The target is a bacterial transcriptional regulator containing an FeoC-type helix-turn-helix domain. Its binding site is mostly helical, a nonpolar patch near the start of the chain with charged residues around its edge.

Target sequence: MILRDIADCLQQQQRMTGRELARQFQTSEDAIDAMIGVWMRKGRVRKVSAGGCSGSCCGQRSEIYYEWQPEGLIGFIQKN

Starting binder, a 75-residue minibinder: SAKMIRIYIAIIQDIINSLGQLARRHGSRRAERAYRRAQRRFDRNRARYERNAEPVLAHIREALDILLDIEAALN

Structure prediction before any mutation:
């Protein structure tokens, strides 16, 4: 299942950009975002915009990272 | 794009197949009902899915949520 393959890849790599995931799985960044949206609701993945140019120097070219969340960490971070 | 929609259709089919595998592997009636319901919804909406990614994405989100809940209950 591609959704499990994406989660397994993130779990192994810990973080990947949406571009890298789209390239590896031969899909679009939109499809990656939609699938990871479900993992984010389950607290398994965190979506992070590229911090290096968060709108001040690059503006429109922020890269989106996806980071794997250990199960216990989600409970800590998502407390509120 | 039509290529994007085809990928989304492959994803929802993959989730449906995973529900079927859970039902067979664990003898889970809940997984079997979820499998049959998702398959019927897919069949009823096949033409719509080929034209519009939005209903496919909605189905993906719901079906994956159900799949994960069932997997957690079977652990």
């Amino acid at each position: 299942m591609i959704l499990r393959d994406i989660a397994d890849c993130l779990q192994q790599q810990q973080r990947m950009t949406g571009r890298e995931l789209a390239r590896q799985f031969q899909t679009s960044e939109d499809a990656i975002d939609a699938m990871i949206g479900v993992w984010m609701r389950k607290g398994r993945v965190r979506k992070v915009s590229a911090g290096g140019c968060s709108g001040s120097c690059c503006g429109q070219r922020s890269e989106i990272y996806y980071e794997w969340q250990p199960e216990g960490l989600i409970g800590f971070i998502q407390k509120n | 794009s039509a290529k994007m929609i085809r990928i989304y259709i492959a994803i929802i089919q993959d989730i449906i197949n995973s529900l079927g595998q859970l039902a067979r592997r664990h003898g889970s009636r809940r997984a079997e009902r979820a499998y049959r319901r998702a398959q019927r919804r897919f069949d009823r909406n096949r033409a719509r899915y080929e034209r519009n990614a939005e209903p496919v994405l909605a189905h993906i989100r719901e079906a994956l949520d159900i799949l994960l809940d069932i997997e957690a209950a079977l652990n």

The binder's helix 1 lies against target M1, I2, L3, D30 and M35, while helix 3 meets target M1, L3, R4, V38, W39 and K42. All the complexes here are computed models, and the binding outcomes drawn from them are predictions rather than measurements. Each design makes substitutions in the running best, which at first is the starting binder.

What happens when R61D reverses a charge on helix 3? The modelled interaction gets much stronger. The arginine only grazes target V38, whereas the aspartate forms a salt bridge with target R41 and a backbone hydrogen bond to target K42. An acid probably suits these two basic neighbours far better than another positive charge does. This design becomes the running best.

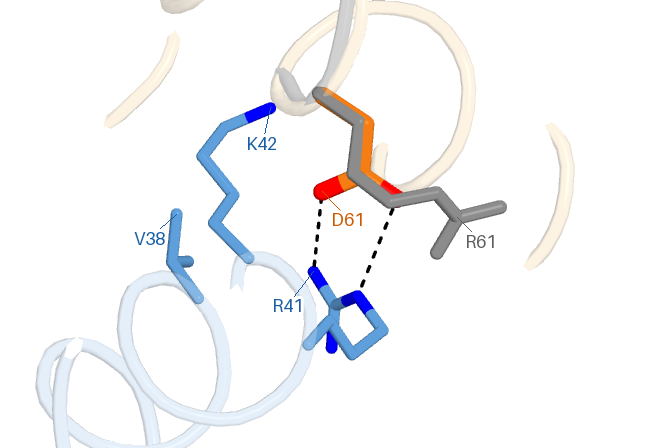
R61D near target V38, R41 and K42, with the old binder laid onto the new pose, the old side chain gray, the new one orange and target residues blue. In every panel, a dashed line is a polar contact in that particular model; the discussion ignores those that don't recur across predictions.

How does D14H, on helix 1, fare? It is favored by the calculation and is carried forward. Both side chains rest against target M1 and hydrogen-bond to the backbone of target I2, but histidine also packs against I2. That added contact, or the removal of a charge beside nonpolar residues, may account for the gain, although contacts also shift elsewhere.

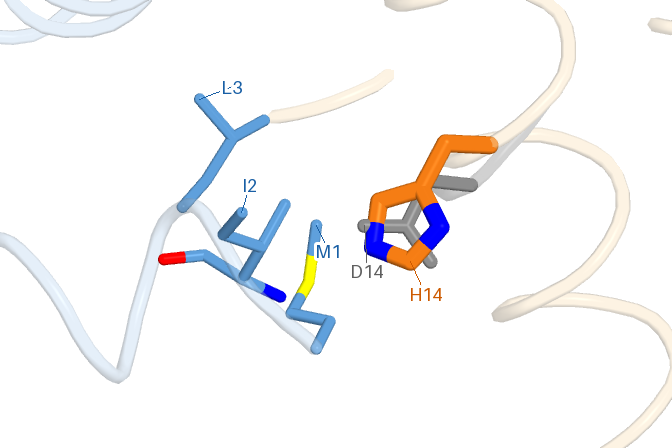
D14H beside target M1, I2 and L3.

Suppose two side chains shrink together, as in Y8T + L67V? The calculation strongly disfavors the pair. In the running best, binder Y8 on helix 1 covers target A34, and binder L67 on helix 3 meets target M1. The altered binder cannot be placed reliably, so its contacts are unknown. Lost packing is a plausible cause, but neither substitution can be blamed alone.

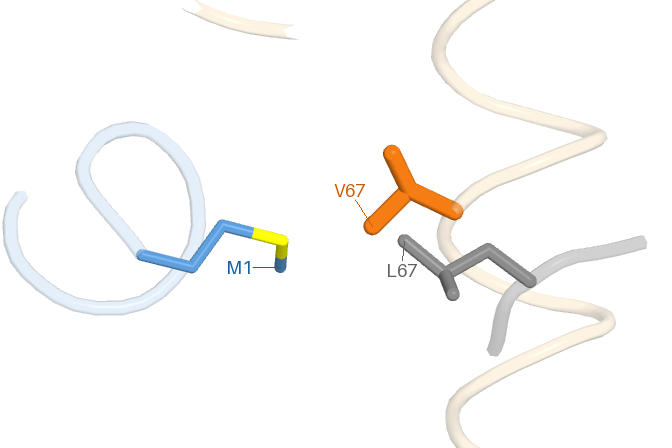
L67V with target M1.

What does S18I do on helix 1? It makes the modelled interaction much weaker. Serine hardly reaches target M1, while isoleucine settles against it, so the local contact does not explain the result. Farther along the helix, binder M4 and I7 lose their packing with target D30, and binder I11 leaves target A34. The branched side chain may shift the whole helix, at a cost that new contacts on helix 3 do not repay.

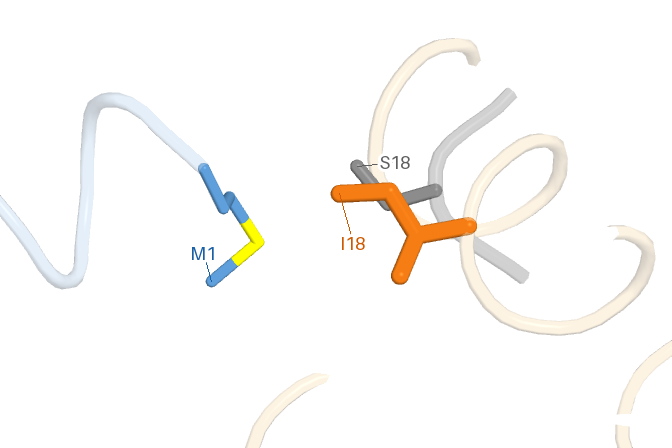
S18I next to target M1.

And if one helix gives up a tyrosine while another gains one, in Y8I + L57Y? This design is disfavored by the calculation. Binder L57 on helix 3 only brushes target R41, while the tyrosine lies across target G37, V38 and R41 and hydrogen-bonds to the backbone of A34. However, binder I8 keeps little of the old contact with target A34, and binder H14 lets go of target I2. The losses may outweigh the gains, though the two substitutions cannot be separated.

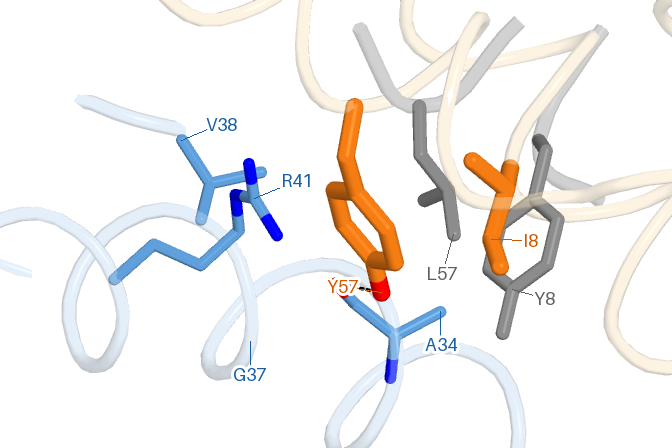
Y8I + L57Y among target A34, G37, V38 and R41.

What follows when D61M puts a flexible, neutral side chain on helix 3? The modelled interaction weakens sharply. Methionine touches target V38, R41 and K42, but the aspartate's salt bridge and the backbone hydrogen bond are gone. At this basic edge, nonpolar contact appears to be a poor replacement for charge pairing.

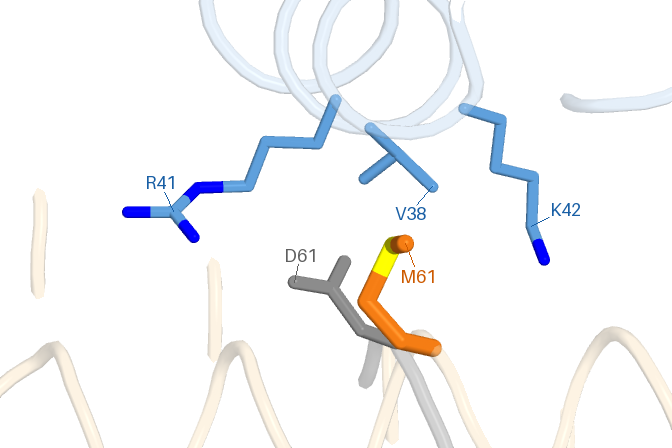
D61M with target V38, R41 and K42.

How does the same residue do on helix 1, as H14M? The calculation shows no real preference, and histidine stays. Methionine keeps the contacts with target M1 and I2 without the hydrogen bond to the I2 backbone. This suggests that covering those residues with a largely uncharged side chain matters more than that particular bond.

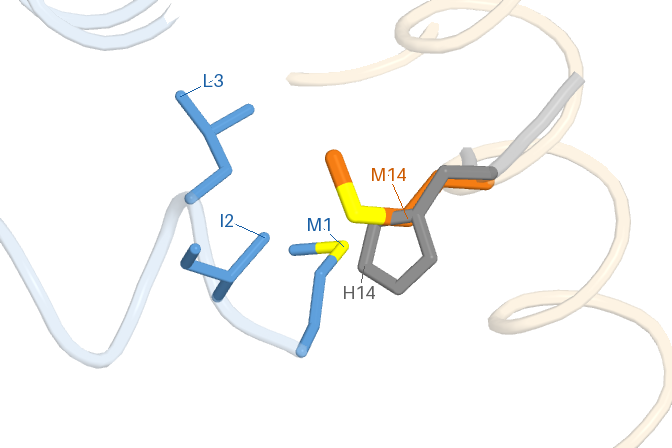
H14M beside target M1, I2 and L3.

What about M4Y, near the start of helix 1? The predicted interaction is essentially unchanged, so the running best stands. Methionine meets target D30, and tyrosine extends this to target D33 and A34, with a hydrogen bond to D33. Meanwhile binder K3 loses its salt bridge to target D30, binder I11 its contact with target A34, and binder H14 its hydrogen bond. These changes may cancel out.

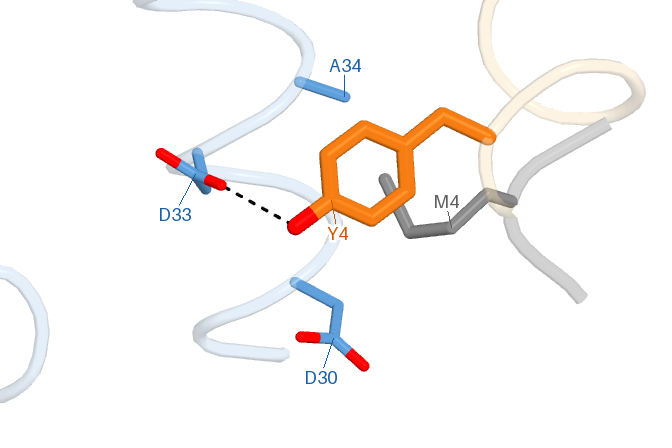
M4Y near target D30, D33 and A34.

Where does L64K, on helix 3, lead? The design is heavily disfavored by the calculation. Leucine sits among target M1, V38, W39 and K42, in the middle of the site, and with lysine no dependable arrangement of the complex emerges. The likely problem is the cost of burying a positive charge against nonpolar side chains and beside another lysine.

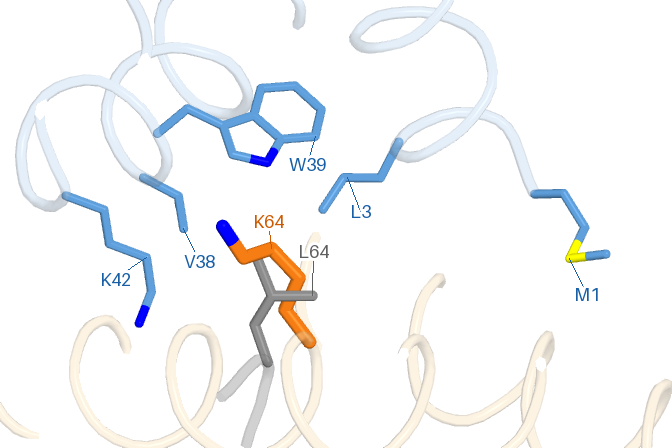
L64K with target M1, L3, V38, W39 and K42.

What comes of L57V + L67Y, one smaller and one larger side chain on helix 3? The modelled interaction gets stronger, and both substitutions enter the running best. Valine, like leucine, only skims target R41, and tyrosine takes over the contact with target M1. Elsewhere binder I11 regains target L3, and binder I60 regains target V38. An aromatic ring can pair well with methionine, and the helices may seat better, but the credit belongs to the pair.

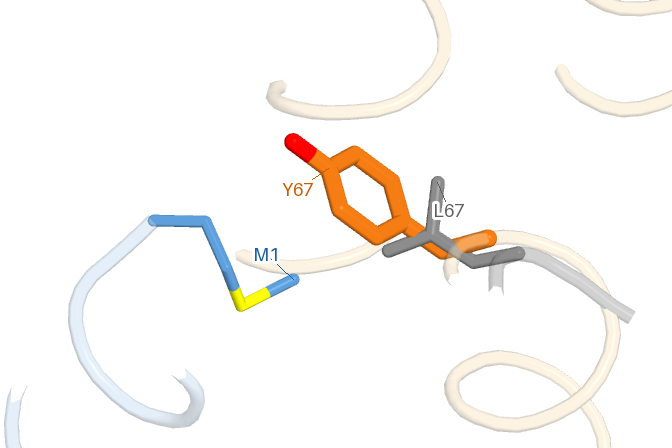
L67Y against target M1.

How does the calculation treat S18G + L64F? It comes out about level, and the pair is not kept. Glycine gives up the contact that binder S18 now makes with target M1. Phenylalanine retains the leucine's contacts with target M1, V38 and W39, and reaches L3 and R4 in place of K42, while some packing elsewhere is lost. Binder position 64 seems to accept a larger nonpolar residue, at least in this combination.

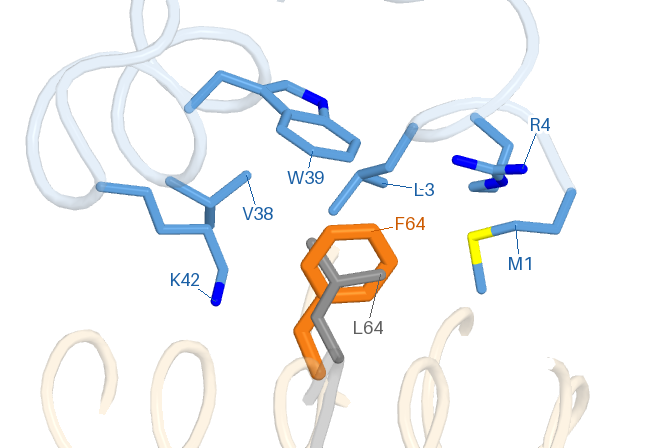
L64F amid target M1, L3, R4, V38, W39 and K42.

What if I15E brings an acid to helix 1? The modelled interaction holds steady, and isoleucine remains. Glutamate touches target M1 and L3 just as isoleucine does. Perhaps its methylene groups supply the packing while its charged tip stays exposed to water.

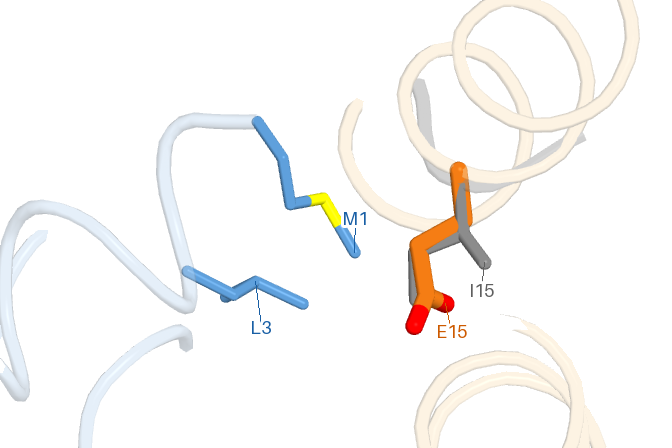
I15E alongside target M1 and L3.

What is the effect of removing a helix 3 side chain with D65G? The calculation is indifferent, so the running best keeps aspartate. The salt bridge to target K42 disappears, leaving glycine in only faint contact. That bridge may contribute little, as is common for charge pairs surrounded by water.

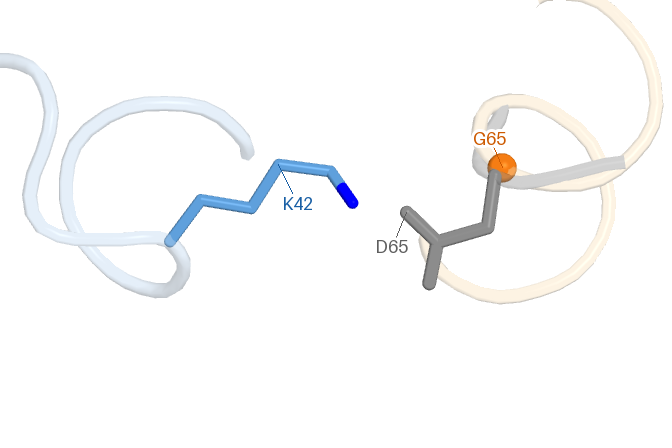
D65G near target K42.

Does Q13M, on helix 1, change the prediction? Not appreciably, and it is not adopted. Neither glutamine nor methionine makes a lasting contact with the target, which probably explains the tie. Binder L64 loses touch with target K42 at no evident cost.

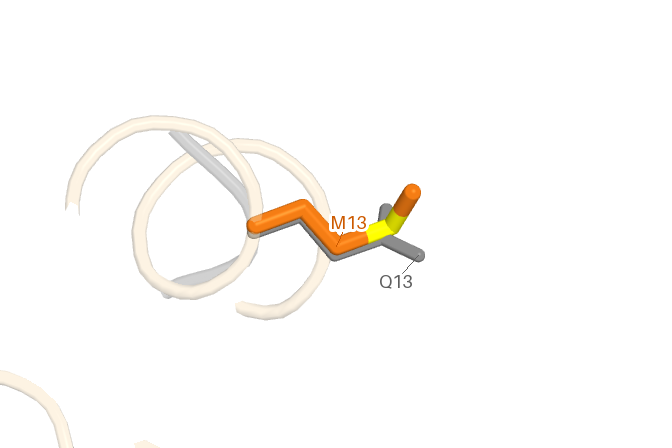
Q13M, with no target residue close enough to be drawn.

How does an aromatic ring serve in D61Y? The modelled interaction gets weaker. Tyrosine leans on target V38 and R41, but the salt bridge to R41 and the backbone hydrogen bond to K42 are lost. Arginine, methionine and tyrosine all fall short of aspartate here, which points to a preference for negative charge.

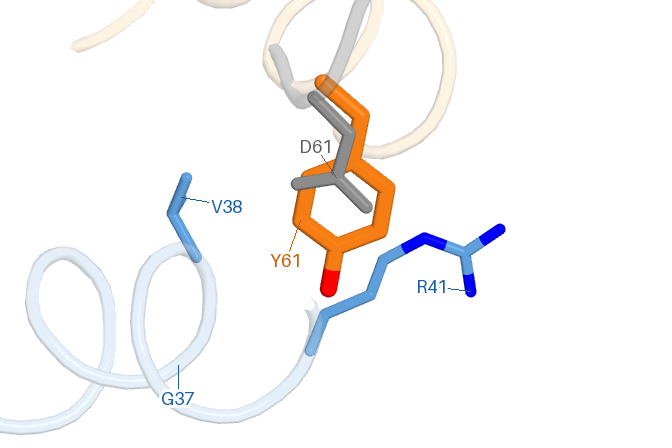
D61Y beside target G37, V38 and R41.

What do two added acids do in A47E + L68E? The pair is neither favored nor disfavored by the calculation, and the running best is unchanged. Binder position 47, on helix 2, has no consistent target contact with either residue. On helix 3, binder E68 preserves the leucine's contact with target W39 and adds a salt bridge to target R4. The cost of partly shielding the acid from water may offset that bridge.

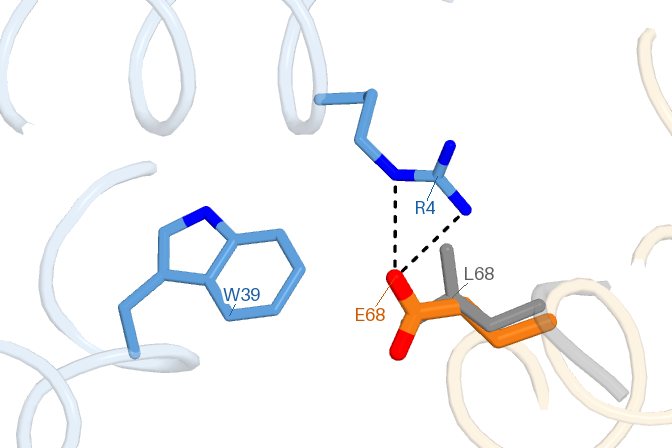
L68E with target R4 and W39.

The best design overall carries D14H + L57V + R61D + L67Y. Its interface is confidently modelled, and its predicted interaction is much stronger than that of the starting binder.

Its sequence: SAKMIRIYIAIIQHIINSLGQLARRHGSRRAERAYRRAQRRFDRNRARYERNAEPVVAHIDEALDIYLDIEAALN

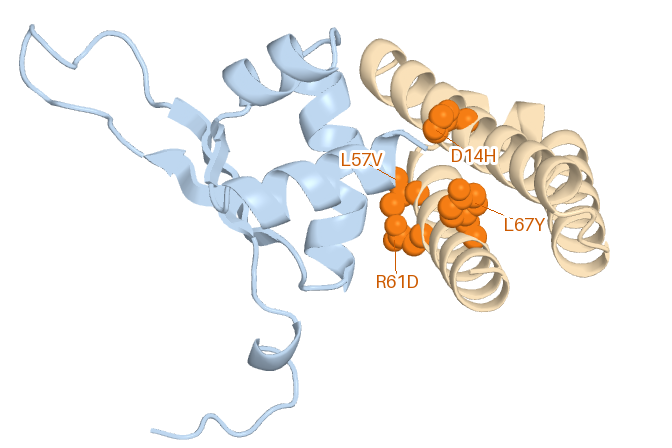
The whole final complex, with the target pale blue, the binder pale orange and the side chains that differ from the start shown as orange spheres.

So what does this target want from a binder? The predictions most clearly favor aspartate at binder position 61, facing target R41 and K42, and a nonpolar residue at binder position 64, against target M1, V38 and W39. They also favor histidine or methionine at binder position 14 to cover target M1 and I2, and binder V57 and Y67 taken together. Binder Y8, over target A34, is worth retaining, although it is only ever replaced alongside another substitution. Binder positions 4, 13, 15, 47, 65 and 68 tolerate the changes tried.

The calculation argues against giving up the acid at binder position 61, placing lysine at 64 or isoleucine at 18, and shrinking 8 and 67 together. It favors a binder that keeps helices 1 and 3 both seated on the nonpolar patch, with an acid positioned to meet target R41.